Biochemist: A tyrosine on our target, cytidylate kinase from Pyrobaculum arsenaticum, nestles among phenylalanines of a 94-residue minibinder.

The target reads: MVVVAVSGQPGSGKTTIAREIARVLKVPLVSSGTLFREMATKMGIDFLEFHKYAESNPEIDKSVDTAAVERAKAGNVVLEGHLTAWVVRPYADVCIYLKASPEVRARRVALRDGKSLEEAYREVTEREELNRRRYLAIYGIDIKDLSIFDLVVDTSFLSVNDAVRISVDFTCTTLSFKYSKKVC

The starting binder reads: MDELFVEWLLMWIEDPELYRKFEKEVYRTNKEMRRSQRRLRRKFKEFMKKRKEGKATPEDYEEFGKEFYKWVRLKIKYYREFKKEEEKKGGLSQ

The two are predicted to dock like this:
């Protein structure tokens, strides 16, 4: 019953890493951001407008996090999201945190979203501080406290392939030890 | 409140292929679900228009929320029925 949780800063590569871990372990990936986007799709409403609605209705975010916890209890899953590792820690075998410098994260966001580097830099720095305040107020979780993670990877100077390899190797090694058999 | 949303989320998280089959079938065959879908979209558009104009009231938030919960309840109801019928097809020894 394998449970891996991946969290990290915006633009750190966490979704890519979580997807590859899930592929190697042959278990489903549950991504909080994907769930939220799929809610809007299933409702037949615009994602950006739904996001704005949800900002004034924190019960939606809490429901996504609660669903992640319930899924973690059932096992055999990789869960990914901004708060995911903290909320599912009691049920996770491995928790990984991905980070990168604000400059690197801004470049990745700018390319992804088609916006200027200056605009992306402001977004990733301001959004990080707003999220920290929000998560501390709502959940009592300080996302700057990384003590719950088994591995912290700074991806600022890593290729995608290197970050994947490091994260997969750590996960496979840890799980093989915990379950006394080769997991990957 | 969050209990219904969590239940709905878990339905597609736990078995995405079955849920996808359900959605194709329910919108093809169920008038009540189609009506609820159309009303939800209409109420959301009306609410967001008021919000953009700075005219949204607490009553407007509540009205959309009620429609959202009605829609979720129908999804849960019809998914449970669908899943039970699918289990009969695949799980019965005769």
């Amino acid at each position: 019953m394998v449970v891996v949780a991946v969290s990290g800063q915006p633009g750190s590569g966490k979704t890519t890493i979580a997807r590859e871990i899930a592929r190697v372990l042959k278990v489903p990936l549950v991504s909080s951001g994907t769930l939220f986007r799929e809610m809007a799709t299933k409702m037949g409403i615009d994602f950006l407008e739904f996001h704005k609605y949800a900002e004034s209705n924190p019960e939606i975010d809490k429901s996504v996090d609660t669903a992640a916890v319930e899924r973690a209890k059932a096992g055999n899953v990789v869960l990914e999201g901004h708060l995911t590792a903290w909320v599912v820690r009691p049920y996770a075998d491995v928790c990984i945190y991905l980070k990168a410098s604000p400059e690197v994260r801004a470049r990745r966001v700018a390319l992804r979203d088609g916006k200027s580097l200056e605009e992306a830099y402001r977004e990733v720095t301001e959004r990080e501080e707003l999220n920290r305040r929000r998560y501390l107020a709502i959940y009592g979780i300080d996302i700057k406290d990384l003590s719950i993670f088994d591995l912290v990877v700074d991806t600022s100077f890593l290729s995608v392939n290197d970050a994947v390899r490091i994260s997969v190797d750590f996960t496979c090694t840890t799980l093989s030890f915990k379950y006394s058999k080769k997991v990957c | 409140m969050d209990e219904l949303f969590v239940e709905w989320l878990l339905m597609w998280i736990e078995d995405p292929e079955l849920y996808r089959k359900f959605e194709k079938e329910v919108y093809r065959t169920n008038k009540e679900m189609r009506r609820s879908q159309r009303r939800l979209r209409r109420k959301f558009k009306e609410f967001m228009k008021k919000r953009k104009e700075g005219k949204a009231t607490p009553e407007d938030y509540e009205e959309f929320g009620k429609e959202f919960y009605k829609w979720v309840r129908l999804k849960i109801k019809y998914y449970r029925e669908f899943k039970k019928e699918e289990e009969k097809k695949g799980g019965l020894s005769q």

Structural biologist: Every structure and binding verdict here is computed, not measured. Each round makes swaps in the baseline, the best binder so far.

Biochemist: What happens to binding with tryptophan 12 to lysine, tyrosine 19 to phenylalanine and phenylalanine 68 to histidine?

Structural biologist: Predicted binding deteriorates sharply, and no reliable docking emerges. The original rings cover the target's Leu35, Met39, Lys42 and Met43. A lysine near Lys42 may be repelled, but no swap is isolated.

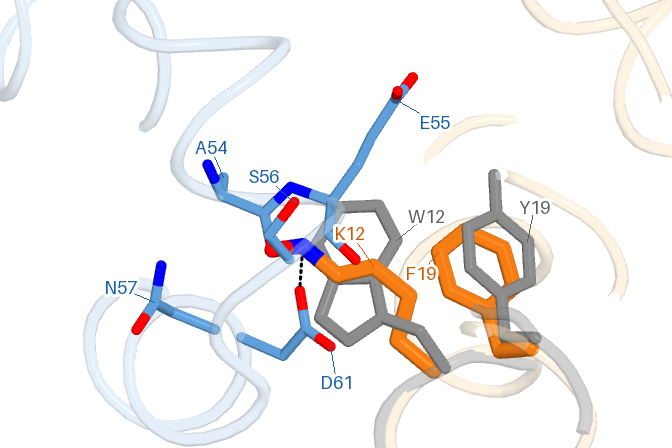
Tryptophan 12 to lysine and tyrosine 19 to phenylalanine, with the old binder overlaid on the new pose, old side chains gray, new ones orange and target Ala54, Glu55, Ser56, Asn57 and Asp61 blue. Each close-up shows one of several predicted models, with close polar atoms joined by dashes; the discussion ignores those that don't recur across predictions.

Biochemist: Are tyrosine 27 to glutamate, leucine 40 to valine and methionine 48 to histidine a gain or a loss?

Structural biologist: A predicted loss. His48 adds a hydrogen bond to target Glu49, Val40 still meets target Met43, and Glu27 has no lasting contact. Elsewhere, binder Trp12 leaves target Leu35 and binder Phe44 leaves target Tyr53, perhaps outweighing that bond.

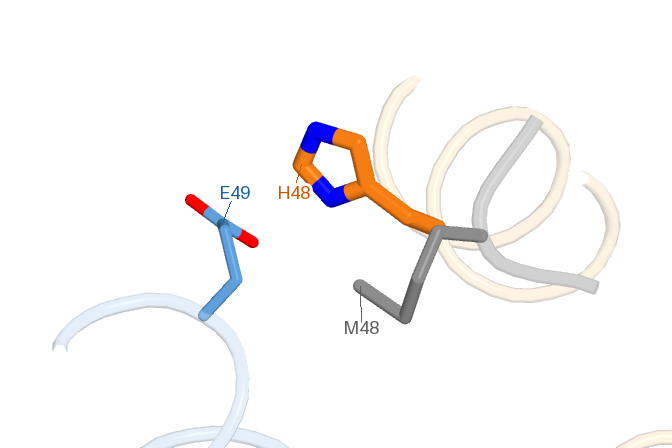
Methionine 48 to histidine, beside target Glu49.

Biochemist: Is weaker binding predicted with tryptophan 8 to phenylalanine, tyrosine 61 to glutamine and tryptophan 71 to phenylalanine?

Structural biologist: No, comparable binding is expected, so the baseline stays. Both smaller rings lose target Lys42 but remain against methionine, while Gln61 hydrogen-bonds to target Asn57. These effects may cancel.

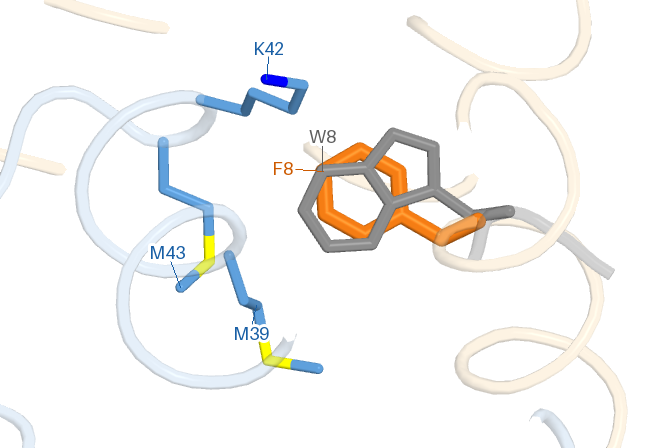
Tryptophan 8 to phenylalanine, with target Met39, Lys42 and Met43.

Biochemist: Is arginine 41 to glutamine an upgrade?

Structural biologist: Yes, a predicted upgrade, and it becomes the baseline. This helix 3 position still rests against target Gly44, and the amide adds a hydrogen bond to its backbone. That plausibly helps, since glycine leaves its backbone accessible.

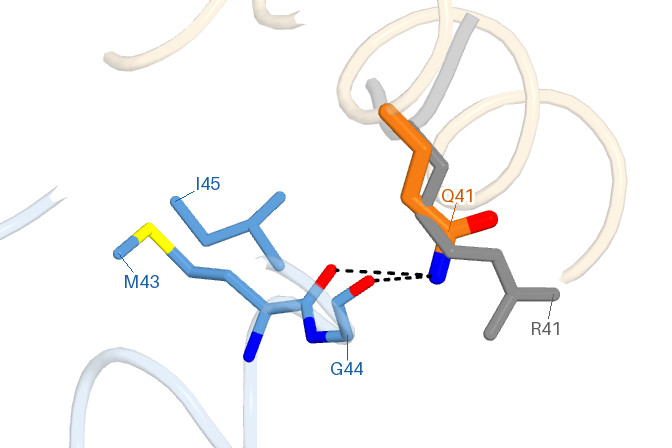
Arginine 41 to glutamine, with target Met43, Gly44 and Ile45.

Biochemist: Is glutamine 41 to lysine predicted to strengthen binding?

Structural biologist: No, modelled binding is probably weaker. Lysine still touches target Gly44 but drops the hydrogen bond, which may be the reason.

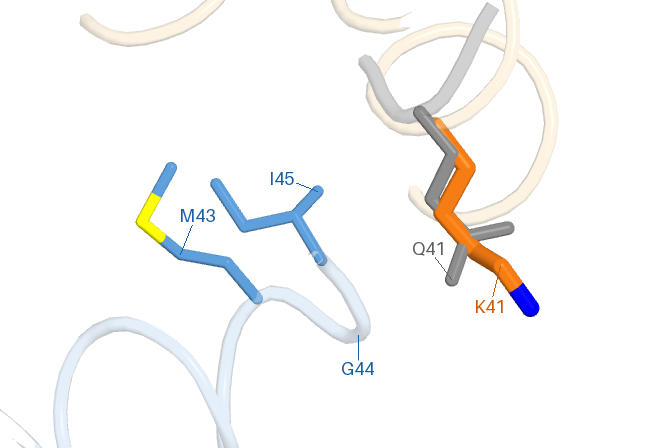
Glutamine 41 to lysine, with target Met43, Gly44 and Ile45.

Biochemist: Do we keep, gain or lose binding with tryptophan 12 to phenylalanine, methionine 33 to leucine and glycine 65 to glutamate?

Structural biologist: We are expected to keep it, and the baseline stands. Phe12 holds target Lys42 but gives up Leu35, Glu38 and Met39. Leu33 makes no stable contact, and Glu65 only grazes the target. A new salt bridge from binder Glu23 to target Lys42 may compensate.

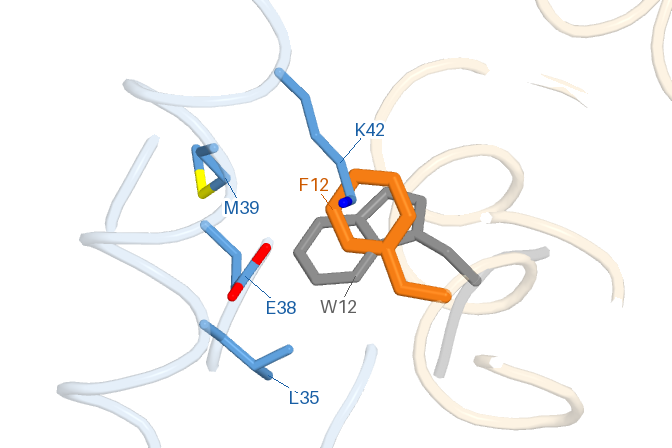
Tryptophan 12 to phenylalanine, with target Leu35, Glu38, Met39 and Lys42.

Biochemist: What happens with tryptophan 12 to phenylalanine, glutamine 41 to arginine and arginine 51 to tyrosine?

Structural biologist: Predicted binding improves, and all three enter the baseline. Phe12 retains target Leu35 and Lys42. Arg41 loses the bond to target Gly44, and Tyr51 lies against target Lys52 instead of bonding to its backbone. Meanwhile, binder Tyr61 engages target Tyr53, and binder Phe68 reaches target Phe50. That aromatic packing may help, though no single swap earns the credit.

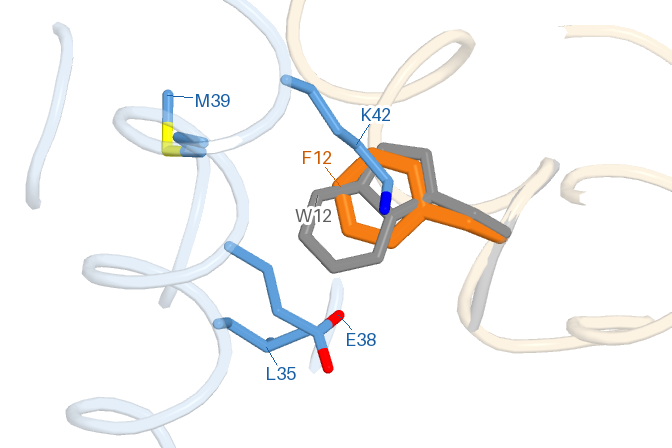
Tryptophan 12 to phenylalanine, beside target Leu35, Glu38, Met39 and Lys42.

Biochemist: Are phenylalanine 5 to serine, tryptophan 8 to leucine and tyrosine 61 to tryptophan a gain or a loss?

Structural biologist: A heavy predicted loss, with the binder's placement uncertain. In the baseline, Phe5 meets target Ser63, Trp8 covers target Met39 and Lys42, and Tyr61 meets target Tyr53 and Ser56. Removing both helix 1 rings together may cost too much nonpolar surface.

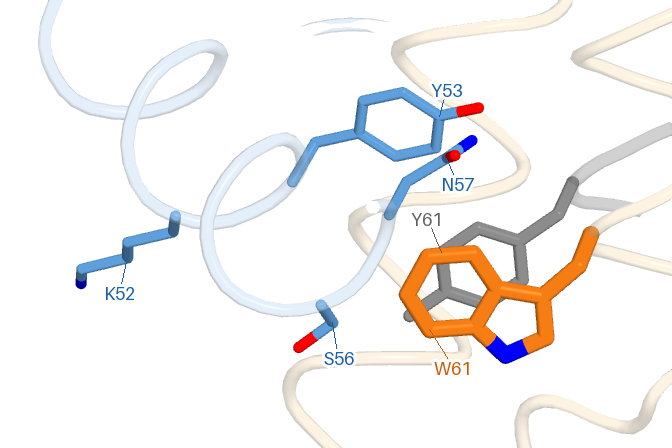
Tyrosine 61 to tryptophan, with target Lys52, Tyr53, Ser56 and Asn57.

Biochemist: Would weaker binding be expected from tryptophan 8 to phenylalanine alone?

Structural biologist: Yes, much weaker binding is predicted. Where tryptophan spans target Met39 and Lys42, phenylalanine finds no lasting hold. The larger ring seems important here, yet the same swap is tolerated in round three, so its surroundings apparently matter.

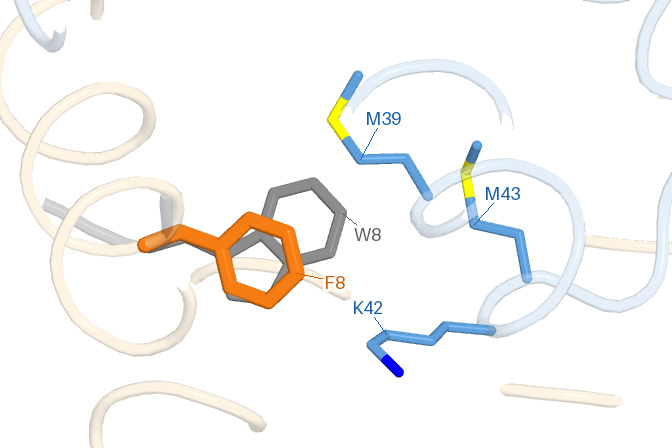
Tryptophan 8 to phenylalanine, beside target Met39, Lys42 and Met43.

Biochemist: Is leucine 10 to tyrosine an upgrade?

Structural biologist: No, a predicted downgrade. This helix 1 position keeps target Glu70 but trades Ala67 for Arg71. Leucine may fit against the small, nonpolar alanine better than a long, polar-tipped ring does.

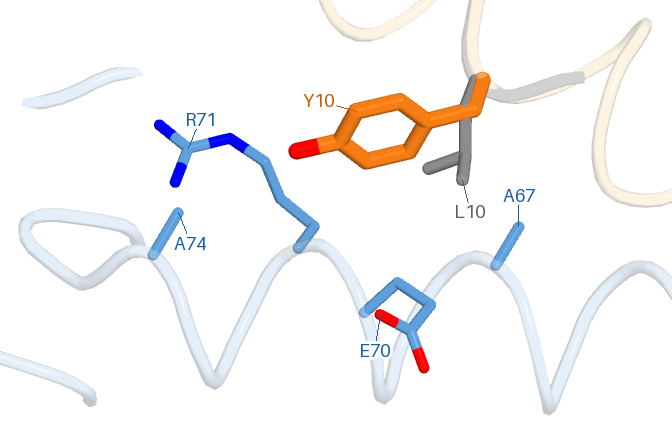
Leucine 10 to tyrosine, with target Ala67, Glu70, Arg71 and Ala74.

Biochemist: Is phenylalanine 64 to tyrosine predicted to strengthen binding?

Structural biologist: No, computed binding is far weaker. This helix 4 ring keeps target Tyr53 but loses Met43, and binder Phe44 slips off target Phe50. The added hydroxyl is presumably hard to accommodate in such a greasy spot.

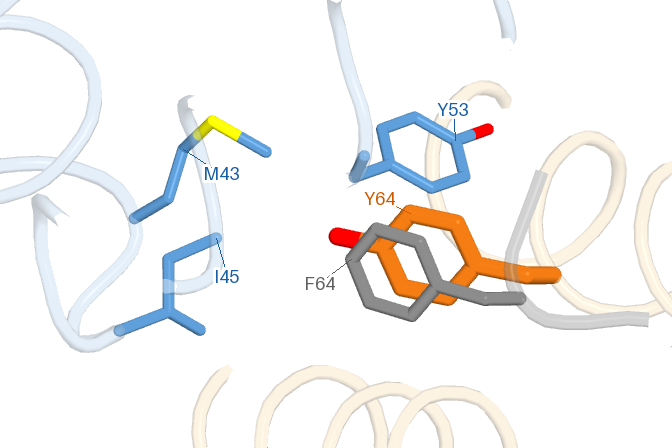
Phenylalanine 64 to tyrosine, with target Met43, Ile45 and Tyr53.

Biochemist: Do we keep, gain or lose binding with aspartate 2 to serine, tryptophan 8 to leucine and lysine 75 to tryptophan?

Structural biologist: We are predicted to keep it, so the baseline holds. Leu8 retains target Met39 but loses Lys42, which Trp75 now covers. Ser2 removes a negative charge near target Glu59. Either effect might offset the smaller side chain at position 8.

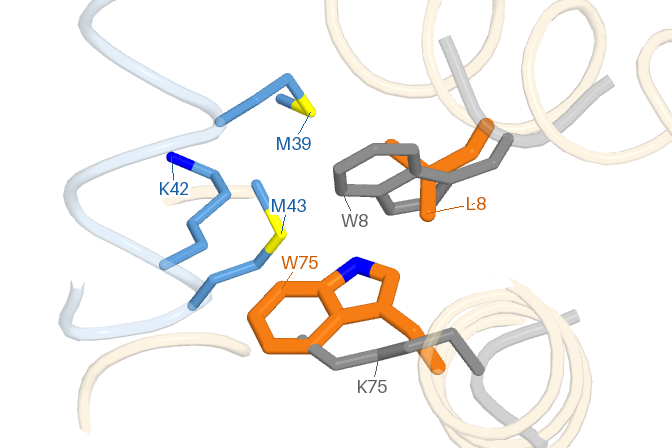
Tryptophan 8 to leucine and lysine 75 to tryptophan, with target Met39, Lys42 and Met43.

Biochemist: What happens with leucine 9 to isoleucine, phenylalanine 68 to glutamine and tryptophan 71 to phenylalanine?

Structural biologist: Modelled binding improves, giving a new baseline. Ile9 keeps target Met39, Ser63, Val64 and Ala67 and adds Leu35. On helix 4, Gln68 exchanges contact with target Met43 and Phe50 for a hydrogen bond to Tyr53, while Phe71 preserves contact with target Lys42 and Met43. Isoleucine's different branching or the new bond may help, but their effects cannot be separated.

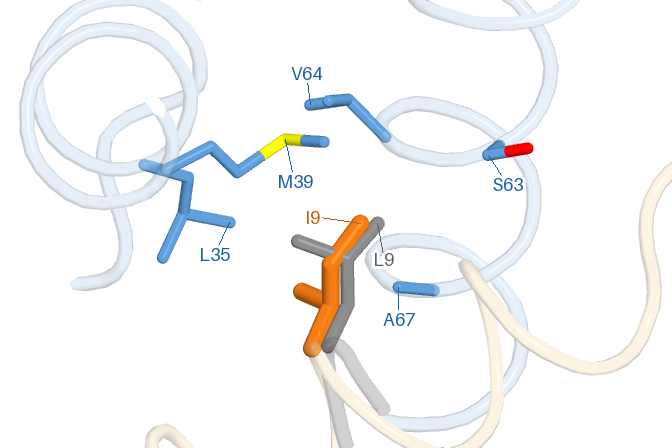
Leucine 9 to isoleucine, with target Leu35, Met39, Ser63, Val64 and Ala67.

Biochemist: Are tryptophan 8 to phenylalanine, phenylalanine 44 to tyrosine and glutamate 86 to glutamine a gain or a loss?

Structural biologist: A large predicted loss. Phe8 shifts from target Met39 to Met43. Tyr44 hydrogen-bonds to the target backbone at Asp46 and Phe50 but stops packing against Glu49, Phe50 and Tyr53. Gln86 has no persistent contact. Either ring swap could be responsible.

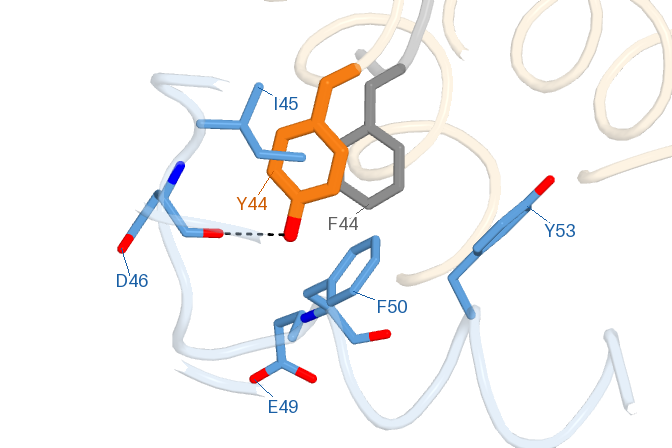
Phenylalanine 44 to tyrosine, with target Ile45, Asp46, Glu49, Phe50 and Tyr53.

Biochemist: Which design comes out best overall?

Structural biologist: The one from round thirteen, predicted to bind far better than the start. It carries leucine 9 to isoleucine, tryptophan 12 to phenylalanine, arginine 51 to tyrosine, phenylalanine 68 to glutamine and tryptophan 71 to phenylalanine.

Its sequence is: MDELFVEWILMFIEDPELYRKFEKEVYRTNKEMRRSQRRLRRKFKEFMKKYKEGKATPEDYEEFGKEQYKFVRLKIKYYREFKKEEEKKGGLSQ

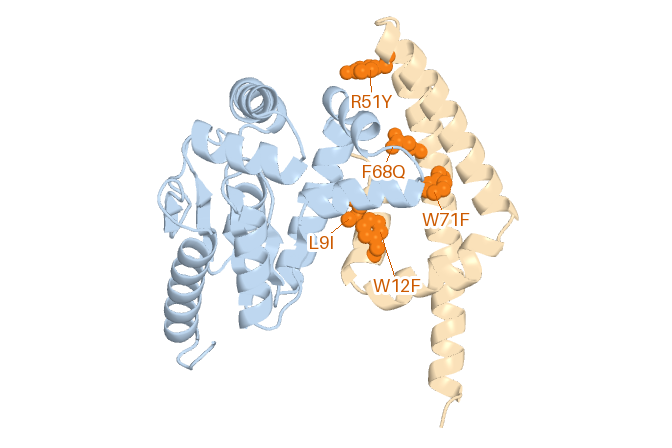
The whole final complex, with the target pale blue, the binder pale orange and side chains that differ from the start as orange spheres.

Biochemist: So what does this target want from a binder?

Structural biologist: The predictions favor a nonpolar face on helix 1, with aliphatic side chains at 6, 9, 10 and 13 along the target surface around Val30, Leu35, Val64 and Ala67. Rings at 5, 8, 12 and 71 cover target Met39, Lys42 and Met43, with tryptophan the safest choice at 8.

They also favor phenylalanines at 44 and 64 against target Tyr53, bordered by polar links: binder Tyr61 and Gln68 to that tyrosine, binder Lys52 to target Glu49, and position 41 to the backbone of target Gly44. Glutamine can make that last bond, as can arginine in the final model.

They disfavor tyrosine at 10 or 64, possibly tyrosine at 44, and probably lysine at 41. Above all, they warn against disturbing the nonpolar core, whether by adding a hydroxyl or by shrinking Trp8 without compensation.